# Minibinder mutations against a Streptomycetaceae permease

Target permease sequence: MEDPGPRAVYLLFSEPTRPFGDDPTLDFLVKARGQWVAIETLVRTWDGDGLDTFLSSLAEDFRGWEGSRAWRSLERDLTLSAEHRPGGYVQVTWGIHDRPPSEEWHFETTTVHAAGEEMRNLAAEFRTFLTSTVE

Starting minibinder sequence: MSYYNPEDLKDLTLEELIRLMMEIPKDDFDYEREQLGLSPEEFVELAKTNKNELKKLMYMAGRKLEYEGLDEVYKKLKARFDEIMNQ

Predicted starting complex, target first:
């Protein structure tokens, strides 16, 4: 890992699995790591809940949009909120949540991406990830 | 419906089943429906022919029933759902 600095928080997505075989349920791990942060939780989706498609739609709108665009996983354990900023970049706020009905905590971190190519690359990475099942 | 009478569940038609499953997880279902851009009636028509949406709806209803401790209702609802899916 290239060291992004001592205050950086980074997200790791890993271990996509289908816990019920042919059922559309797709789980994966998300970890937030930094000098002061260590969070790991399981995210449950319905066949990915279109996360890759959501990111692709942001990339297609590289010229921008007003307000924020939102995505959430089926169990609401992972959320994204995306805003287009002047200068051609997208600010994505990633939320990791204590799954309802408990909802006692959540964590948010923000990443910044060039509106066209970086968003397209992010979308492609998630498309690959969501179609890779760990045995 | 303040109570879900298990005997009322065994003979639901497909449409009646869909409408009940839409009501049980009300807020979560309304969110998902709005993401599709569909009115409730448009969703009913979609669910009649889209098995993935029907299964997702059953999942959400089951989660709500589990949260509320309504195991007997879940069992009967799931049994009827499975019957219809096998037609």
């Amino acid at each position: 890992m290239e060291d992004p600095g001592p205050r950086a928080v980074y997200l790791l997505f890993s271990e996509p699995t289908r816990p019920f075989g042919d059922d559309p349920t797709l789980d994966f791990l998300v970890k937030a790591r930094g000098q002061w942060v260590a969070i790991e939780t399981l995210v449950r989706t319905w066949d990915g809940d279109g996360l890759d498609t959501f990111l692709s739609s942001l990339a297609e709108d590289f010229r921008g949009w007003e307000g924020s665009r939102a995505w959430r996983s089926l169990e609401r354990d992972l959320t994204l909120s995306a805003e287009h900023r002047p200068g051609g970049y997208v600010q994505v706020t990633w939320g990791i949540h204590d799954r309802p009905p408990s909802e006692e905590w959540h964590f948010e971190t923000t990443t910044v991406h060039a509106a066209g190519e970086e968003m397209r690359n992010l979308a492609a990475e998630f498309r690959t990830f969501l179609t890779s099942t760990v045995e | 419906m303040s109570y879900y009478n298990p005997e009322d569940l065994k003979d639901l038609t497909l449409e009646e089943l869909i409408r009940l499953m839409m009501e049980i997880p009300k807020d979560d279902f309304d969110y998902e429906r709005e993401q599709l851009g569909l009115s409730p009636e448009e969703f009913v028509e979609l669910a009649k022919t889209n098995k993935n949406e029907l299964k997702k709806l059953m999942y959400m209803a089951g989660r709500k029933l589990e949260y509320e401790g309504l195991d007997e209702v879940y069992k009967k609802l799931k049994a009827r759902f499975d019957e219809i899916m096998n037609q």

All structures and binding effects described here were computed, not measured.

## Variant 1: E to W at position 32

The mutation put a bulky aromatic in place of binder E32, which formed a salt bridge from helix 1 to target R72. Predicted binding was essentially unchanged, so the starting design remained the running best. W32 made no lasting contact. Binder K55 gained a hydrogen bond to the target's D22 backbone, while binder N52 lost one to target W46. The E32 salt bridge was probably dispensable.

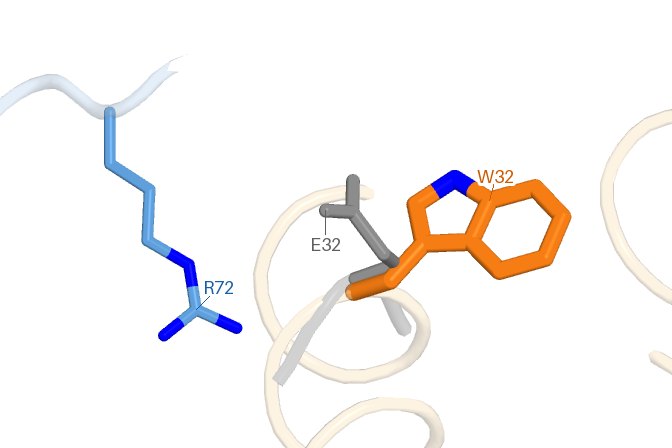
E to W at position 32 near target R72, with the old side chain gray, the new one orange and the target blue. Each close-up shows one of several predicted models, with close polar atoms joined by dashes; the discussion ignores those that don't recur across predictions.

## Variant 2: K to R at position 56

Arginine replaced binder K56, a helix 3 residue that lay against target W46 and paired with D49. The predicted effect was negative, and lysine stayed. Although the charge was preserved, the binder could not be placed reliably, leaving no contacts to explain the result.

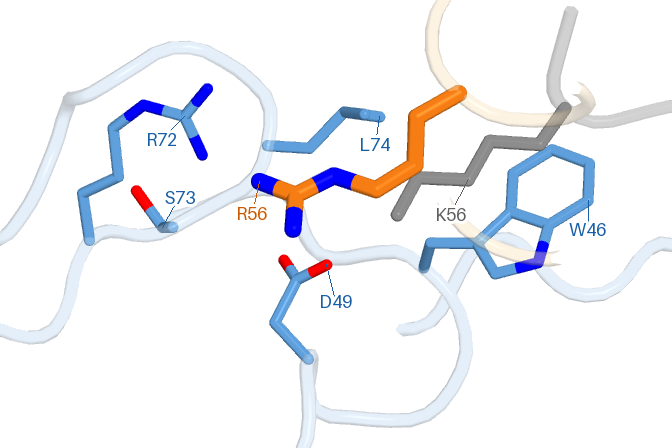
K to R at position 56, with target W46, D49 and L74.

## Variant 3: Y to E at position 31, M to R at position 58, R to Y at position 63

Binder Y31, in helix 1, rested against target R72. In helix 3, M58 had no consistent partner and R63 formed a salt bridge with target E75. The variant came out far ahead in the prediction and became the running best.

E31 kept the packing and added salt bridges to target R72 and R76. R58 paired with target D23, while Y63 lay against target E75 and hydrogen-bonded to the P100 backbone. Binder D28 also gained packing against target R76, and binder K55 a bond to the target's D22 backbone. Better charge matching on both helices plausibly contributed, but no mutation could be credited alone.

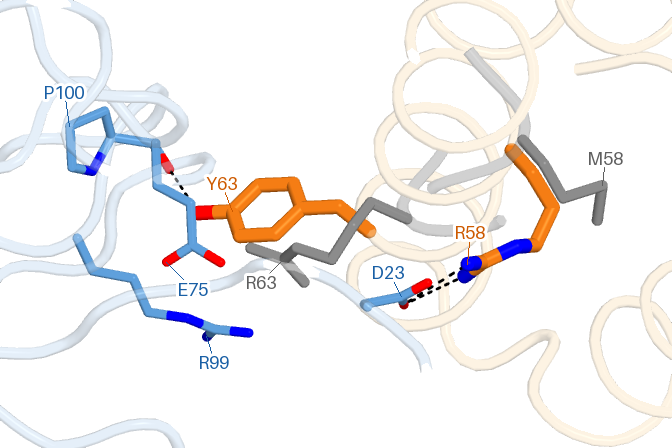
R to Y at position 63 and M to R at position 58, with target D23, E75, R99 and P100.

## Variant 4: E to D at position 31, K to L at position 56, Y to Q at position 59

Binder E31 bridged target R72 and R76, and binder K56 touched target W46, L74 and D49. Binder Y59 lay against target W46, L74 and E75 and hydrogen-bonded to R44 and E75. Predicted binding was greatly reduced, and the mutations were dropped.

The binder adopted a different pose, with D31 out of contact. L56 met target L74 and E75, while Q59 bonded to target T25 and the T45 backbone and touched R44, W46 and L74. The new contacts apparently could not replace the lost salt bridges and aromatic ring.

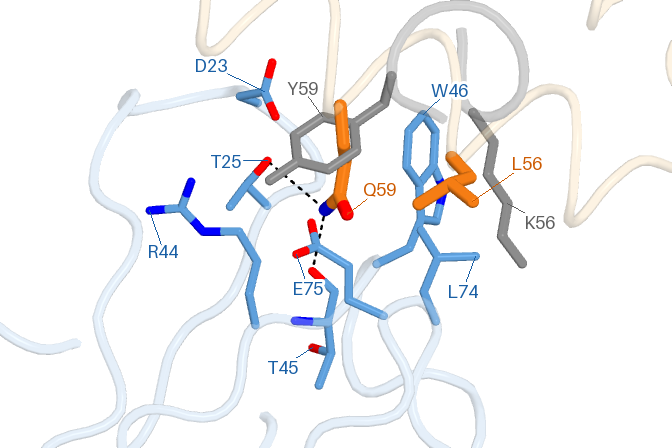
Y to Q at position 59 and K to L at position 56, with target T25, R44, W46, L74 and E75.

## Variant 5: K to M at position 56

Methionine replaced binder K56, the partner of target D49 and neighbor of W46 and L74. The mutation was expected to hurt badly and was not kept. No dependable pose emerged. Since methionine is similarly long but neutral, the positive charge probably mattered.

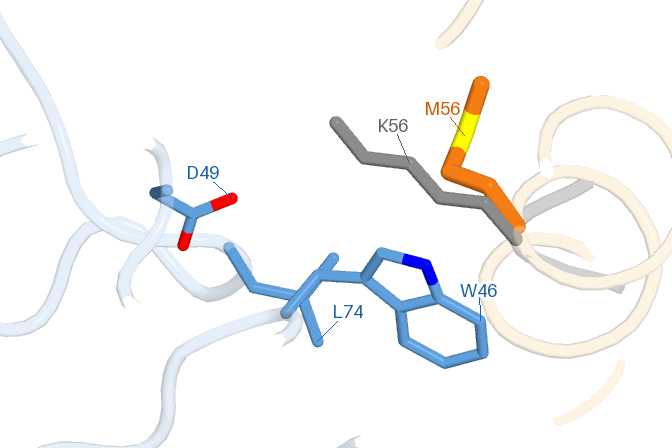
K to M at position 56, laid onto the earlier pose, with target W46, D49 and L74.

## Variant 6: E to Q at position 32, Y to F at position 67

Binder E32 paired with target R72, and binder Y67, in helix 3, rested on target P101. Predicted binding improved, making this the running best.

Q32 packed against target R72, and F67 retained the proline contact, suggesting that the hydroxyl was unnecessary. Binder D28 left target R76 for a salt bridge and backbone hydrogen bond with R72. Neutralizing position 32 may have freed that arginine for D28, although neither mutation was tested alone.

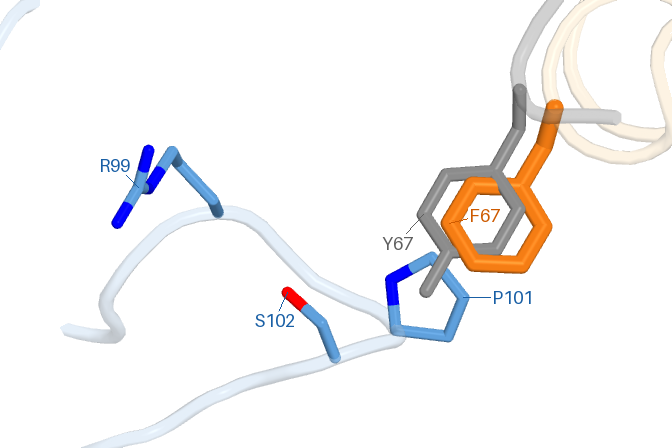
Y to F at position 67, with target R99, P101 and S102.

## Variant 7: R to M at position 58, Y to R at position 63

Both mutations restored starting residues. Binder R58 had paired with target D23, and binder Y63 had contacted target E75 and P100. The variant came out behind in the prediction and was set aside.

M58 lacked a partner, and R63 regained its salt bridge to target E75 but sat near target R99. The lost D23 pairing and like-charge repulsion may have outweighed binder Q35's new contacts with target W71 and R72.

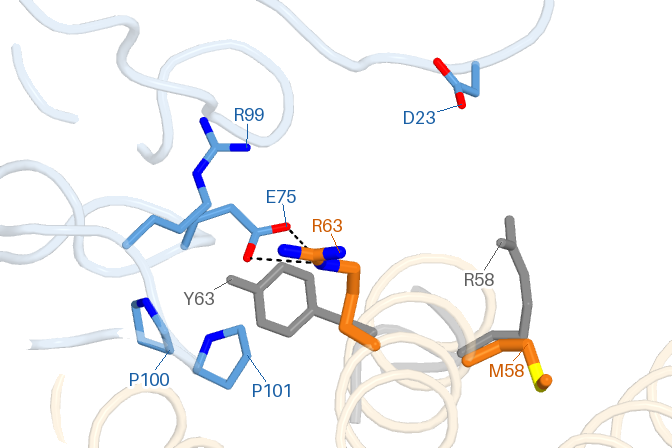
Y to R at position 63 and R to M at position 58, with target D23, E75, R99 and P100.

## Variant 8: D to S at position 28, K to R at position 55

Binder D28, in helix 1, held target R72. Binder K55, in helix 3, lay against target W46 and bonded to the D22 backbone. The predicted effect was strongly negative, and neither mutation was retained.

S28 only grazed target R72. R55 kept lysine's contacts and added a salt bridge to target D23, but binder Y59 lost its packing against target E75. Removing the acid was a plausible cause, though not an isolated one.

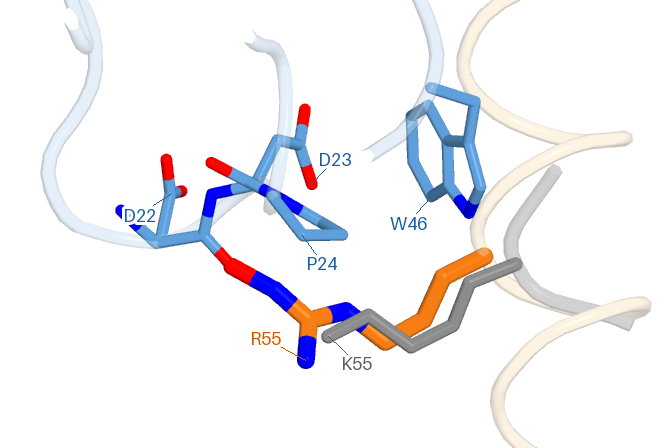
K to R at position 55, with target D22, D23, P24 and W46.

## Variant 9: E to D at position 31, Y to E at position 59

Binder E31 engaged target R72 and R76, while binder Y59 sat among target R44, W46, L74 and E75. Predicted binding fell sharply, and the running best stood. The binder's placement was uncertain. The shorter D31 may have lacked reach, or E59 may have fitted poorly beside the target's hydrophobic patch and acidic E75.

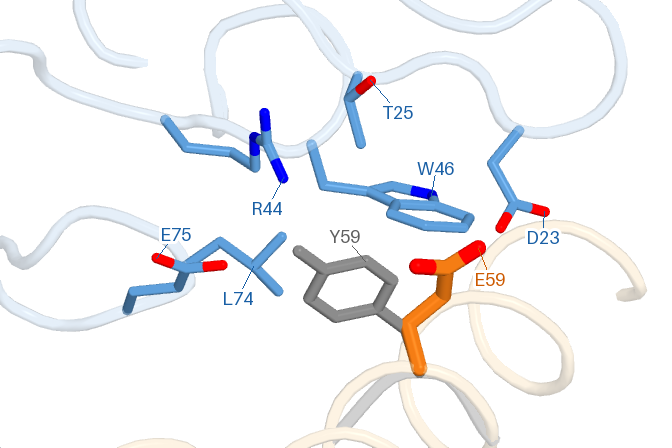
Y to E at position 59, laid onto the earlier pose, with target R44, W46, L74 and E75.

## Variant 10: D to W at position 28, K to Y at position 55, Y to W at position 59

Binder D28 paired with target R72, and binder K55 and Y59 both lay against target W46 while making hydrogen bonds nearby. The variant came out far behind in the prediction and was discarded. No reliable complex was obtained. The larger rings may have crowded the interface while removing polar contacts.

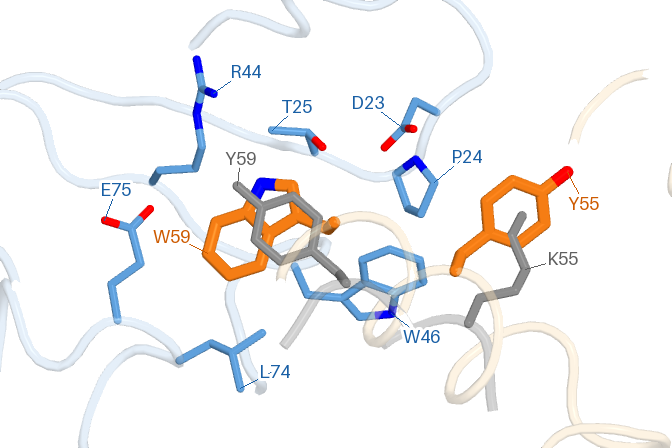
Y to W at position 59 and K to Y at position 55, with target D23, R44, W46, L74 and E75.

## Variant 11: E to K at position 31, M to F at position 60

Binder E31 bridged target R72 and R76, whereas binder M60, in helix 3, merely brushed target R72 and L74. The mutations were expected to hurt greatly and were dropped.

F60 packed against target L74, but K31 brought positive charge close to target R76. Binder D28 lost its hold on target R72, and binder K55 its bond to target D22. Charge reversal seemed the likelier cause.

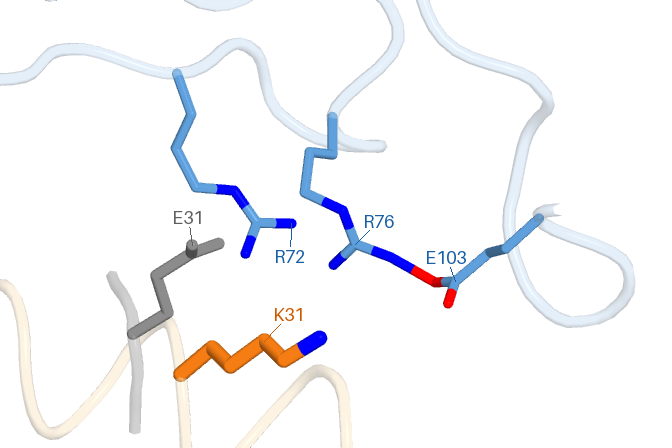
E to K at position 31, with target R72, R76 and E103.

## Variant 12: Q to H at position 35, K to I at position 56

Binder Q35, in helix 1, touched target A70, and binder K56 contacted target W46, D49 and L74. Predicted binding was much reduced, so both residues stayed. No trustworthy pose was found. The result resembled those for other neutral residues at position 56, though H35 may have contributed.

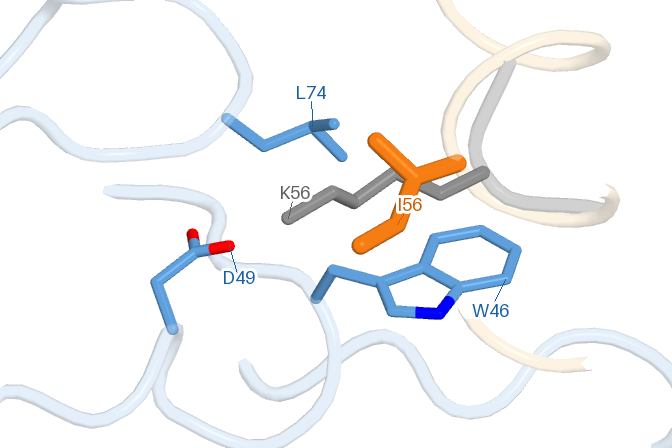
K to I at position 56, laid onto the earlier pose, with target W46, D49 and L74.

## Variant 13: Q to V at position 35, K to Q at position 55

Binder Q35 rested on target A70, and binder K55 met target W46 and the D22 backbone. The predicted effect was negative, and the variant was not carried forward.

Both replacements preserved those contacts, and Q55 added a hydrogen bond to target D23. However, binder Y59 and Y63 no longer packed against target E75. That loosening, or the loss of positive charge beside the target's acidic loop, may have been responsible.

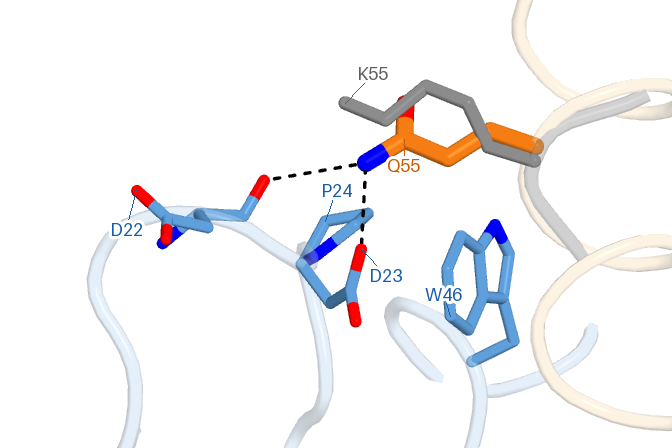
K to Q at position 55, with target D22, D23, P24 and W46.

## Variant 14: E to Y at position 31, P to Y at position 40, F to D at position 67

Binder E31 paired with target R72 and R76, binder P40 in helix 2 had no regular contact, and binder F67 lay on target P101. The variant came out behind in the prediction and was dropped.

Y31 touched target R72 without salt bridges, Y40 remained unengaged, and D67 still met target P101. Binder D28 gained a salt bridge to target R76 but lost its backbone bond to R72, and binder Y59 lost packing against target E75. Losing the charge at 31 or the ring at 67 could have explained the decline.

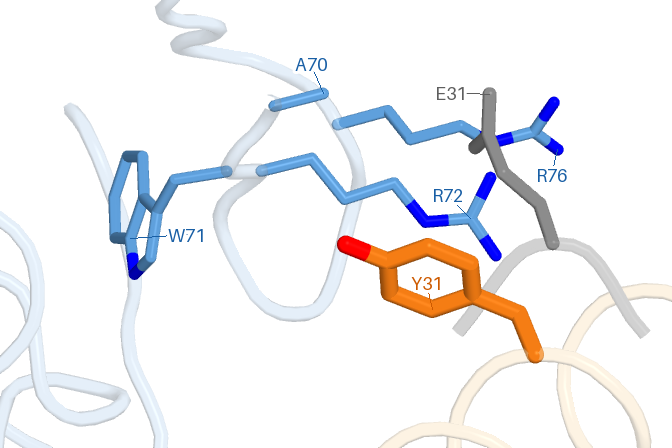
E to Y at position 31, with target A70, W71, R72 and R76.

## Variant 15: E to D at position 31, K to E at position 56

Binder E31 formed salt bridges with target R72 and R76, as binder K56 did with target D49. Predicted binding was severely reduced, and the running best remained. The pose changed, and neither new residue held a contact. Shortening one side chain and reversing the other's charge probably undermined the anchoring of both helices.

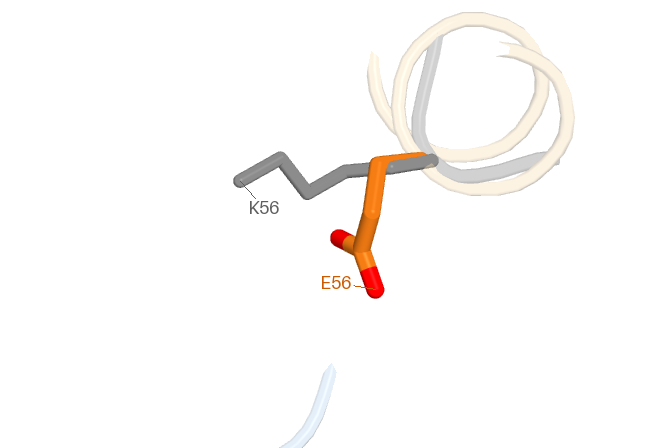
K to E at position 56, with the old binder laid onto the new pose and no target residue near enough to draw.

## Variant 16: Q to E at position 35

An acid replaced the amide of binder Q35, which touched target A70. The predicted effect was strongly negative, and glutamine stayed.

E35 formed salt bridges with target R72 and R76, binder Y63 reached target R99, and binder K78 paired with target D22. Meanwhile, target R72 lost its bonds to binder D28 and its packing against binder E31. The added acid apparently competed for arginines that were already well paired.

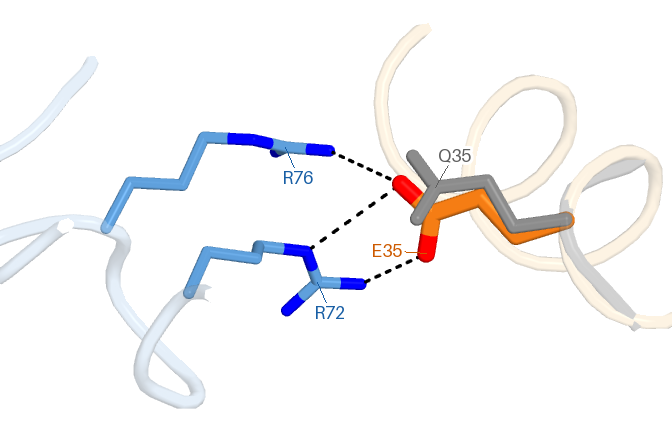
Q to E at position 35, with target R72 and R76 and the old binder laid onto the new pose.

## Variant 17: K to R at position 56

Arginine again replaced binder K56, which now contacted target W46, L74 and D49. Predicted binding improved, and the variant became the running best.

R56 kept the contacts with target W46 and D49, though not L74. Binder Q35 gained packing against target W71 and a bond to the R72 backbone, while binder N52 exchanged a hydrogen bond to target W46 for packing against P24. Arginine may have seated the binder better. Its opposite effect in variant 2 suggested a dependence on the intervening mutations.

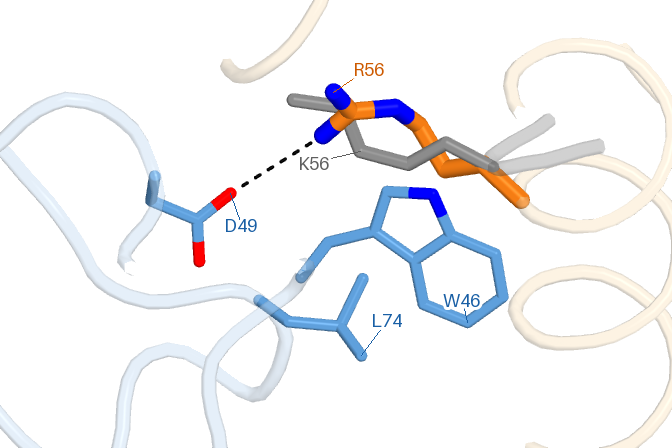
K to R at position 56, with target W46, D49 and L74.

## Variant 18: E to Y at position 31, R to K at position 56, R to M at position 58

These mutations restored starting residues where binder E31 paired with target R72 and R76, binder R56 with target D49, and binder R58 with target D23. The variant came out far behind in the prediction and was not kept.

K56 preserved its salt bridge, but Y31 only packed against target R72, and M58 had no partner. Binder Q35 lost target W71 and R72, and binder D28 traded its backbone bond to target R72 for pairing with R76. The missing charges at 31 and 58 probably added to the cost of reverting position 56.

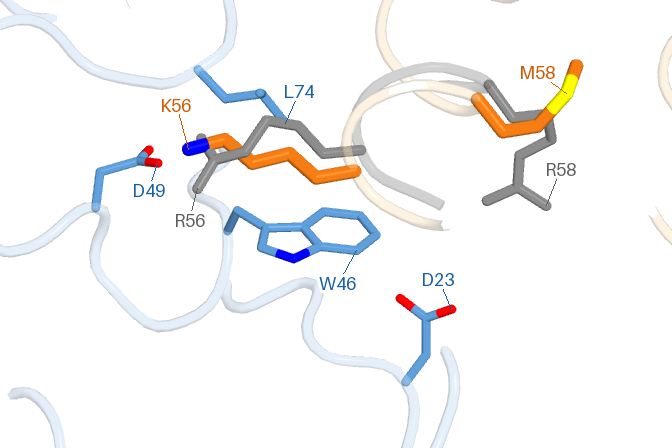
R to K at position 56 and R to M at position 58, with target D23, W46, D49 and L74.

## Final design and target preferences

Variant 17 was the overall best, with a confidently modelled interface and predicted binding far better than at the start. It carried Y to E at position 31, E to Q at position 32, K to R at position 56, M to R at position 58, R to Y at position 63 and Y to F at position 67.

Final sequence: MSYYNPEDLKDLTLEELIRLMMEIPKDDFDEQREQLGLSPEEFVELAKTNKNELKRLRYMAGYKLEFEGLDEVYKKLKARFDEIMNQ

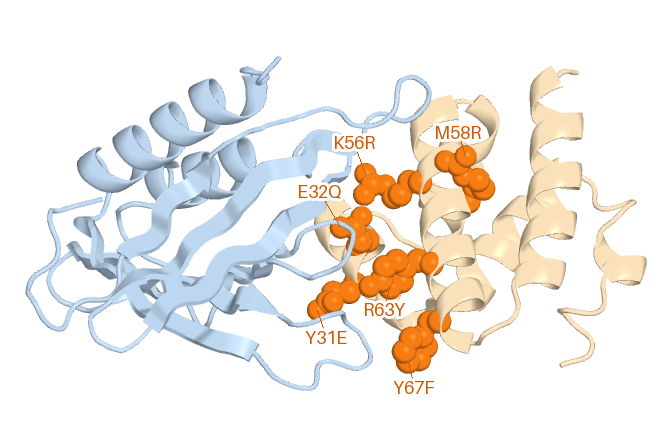
The final complex, with the target pale blue, the binder pale orange and side chains that differ from the start as orange spheres.

On binder helix 1, the predictions favored acidic D28 and E31 facing the target's R72 and R76 patch, with neutral glutamines at 32 and 35. On helix 3, they favored long, positive side chains: K55 near target D22 and W46, R58 opposite target D23, and arginine or lysine at 56, depending on context, against target W46 and D49. Aromatics completed the preferred interface, with Y59 on target W46 and L74, Y63 by target E75 and P100, and F67 on target P101. Many of these preferences were inferred from combined mutations.

The predictions disfavored a neutral or acidic residue at binder position 56 and an extra acid at 35. They also went against variants that shortened, neutralized or reversed the acid at 31, or that replaced binder D28, K55 or Y59.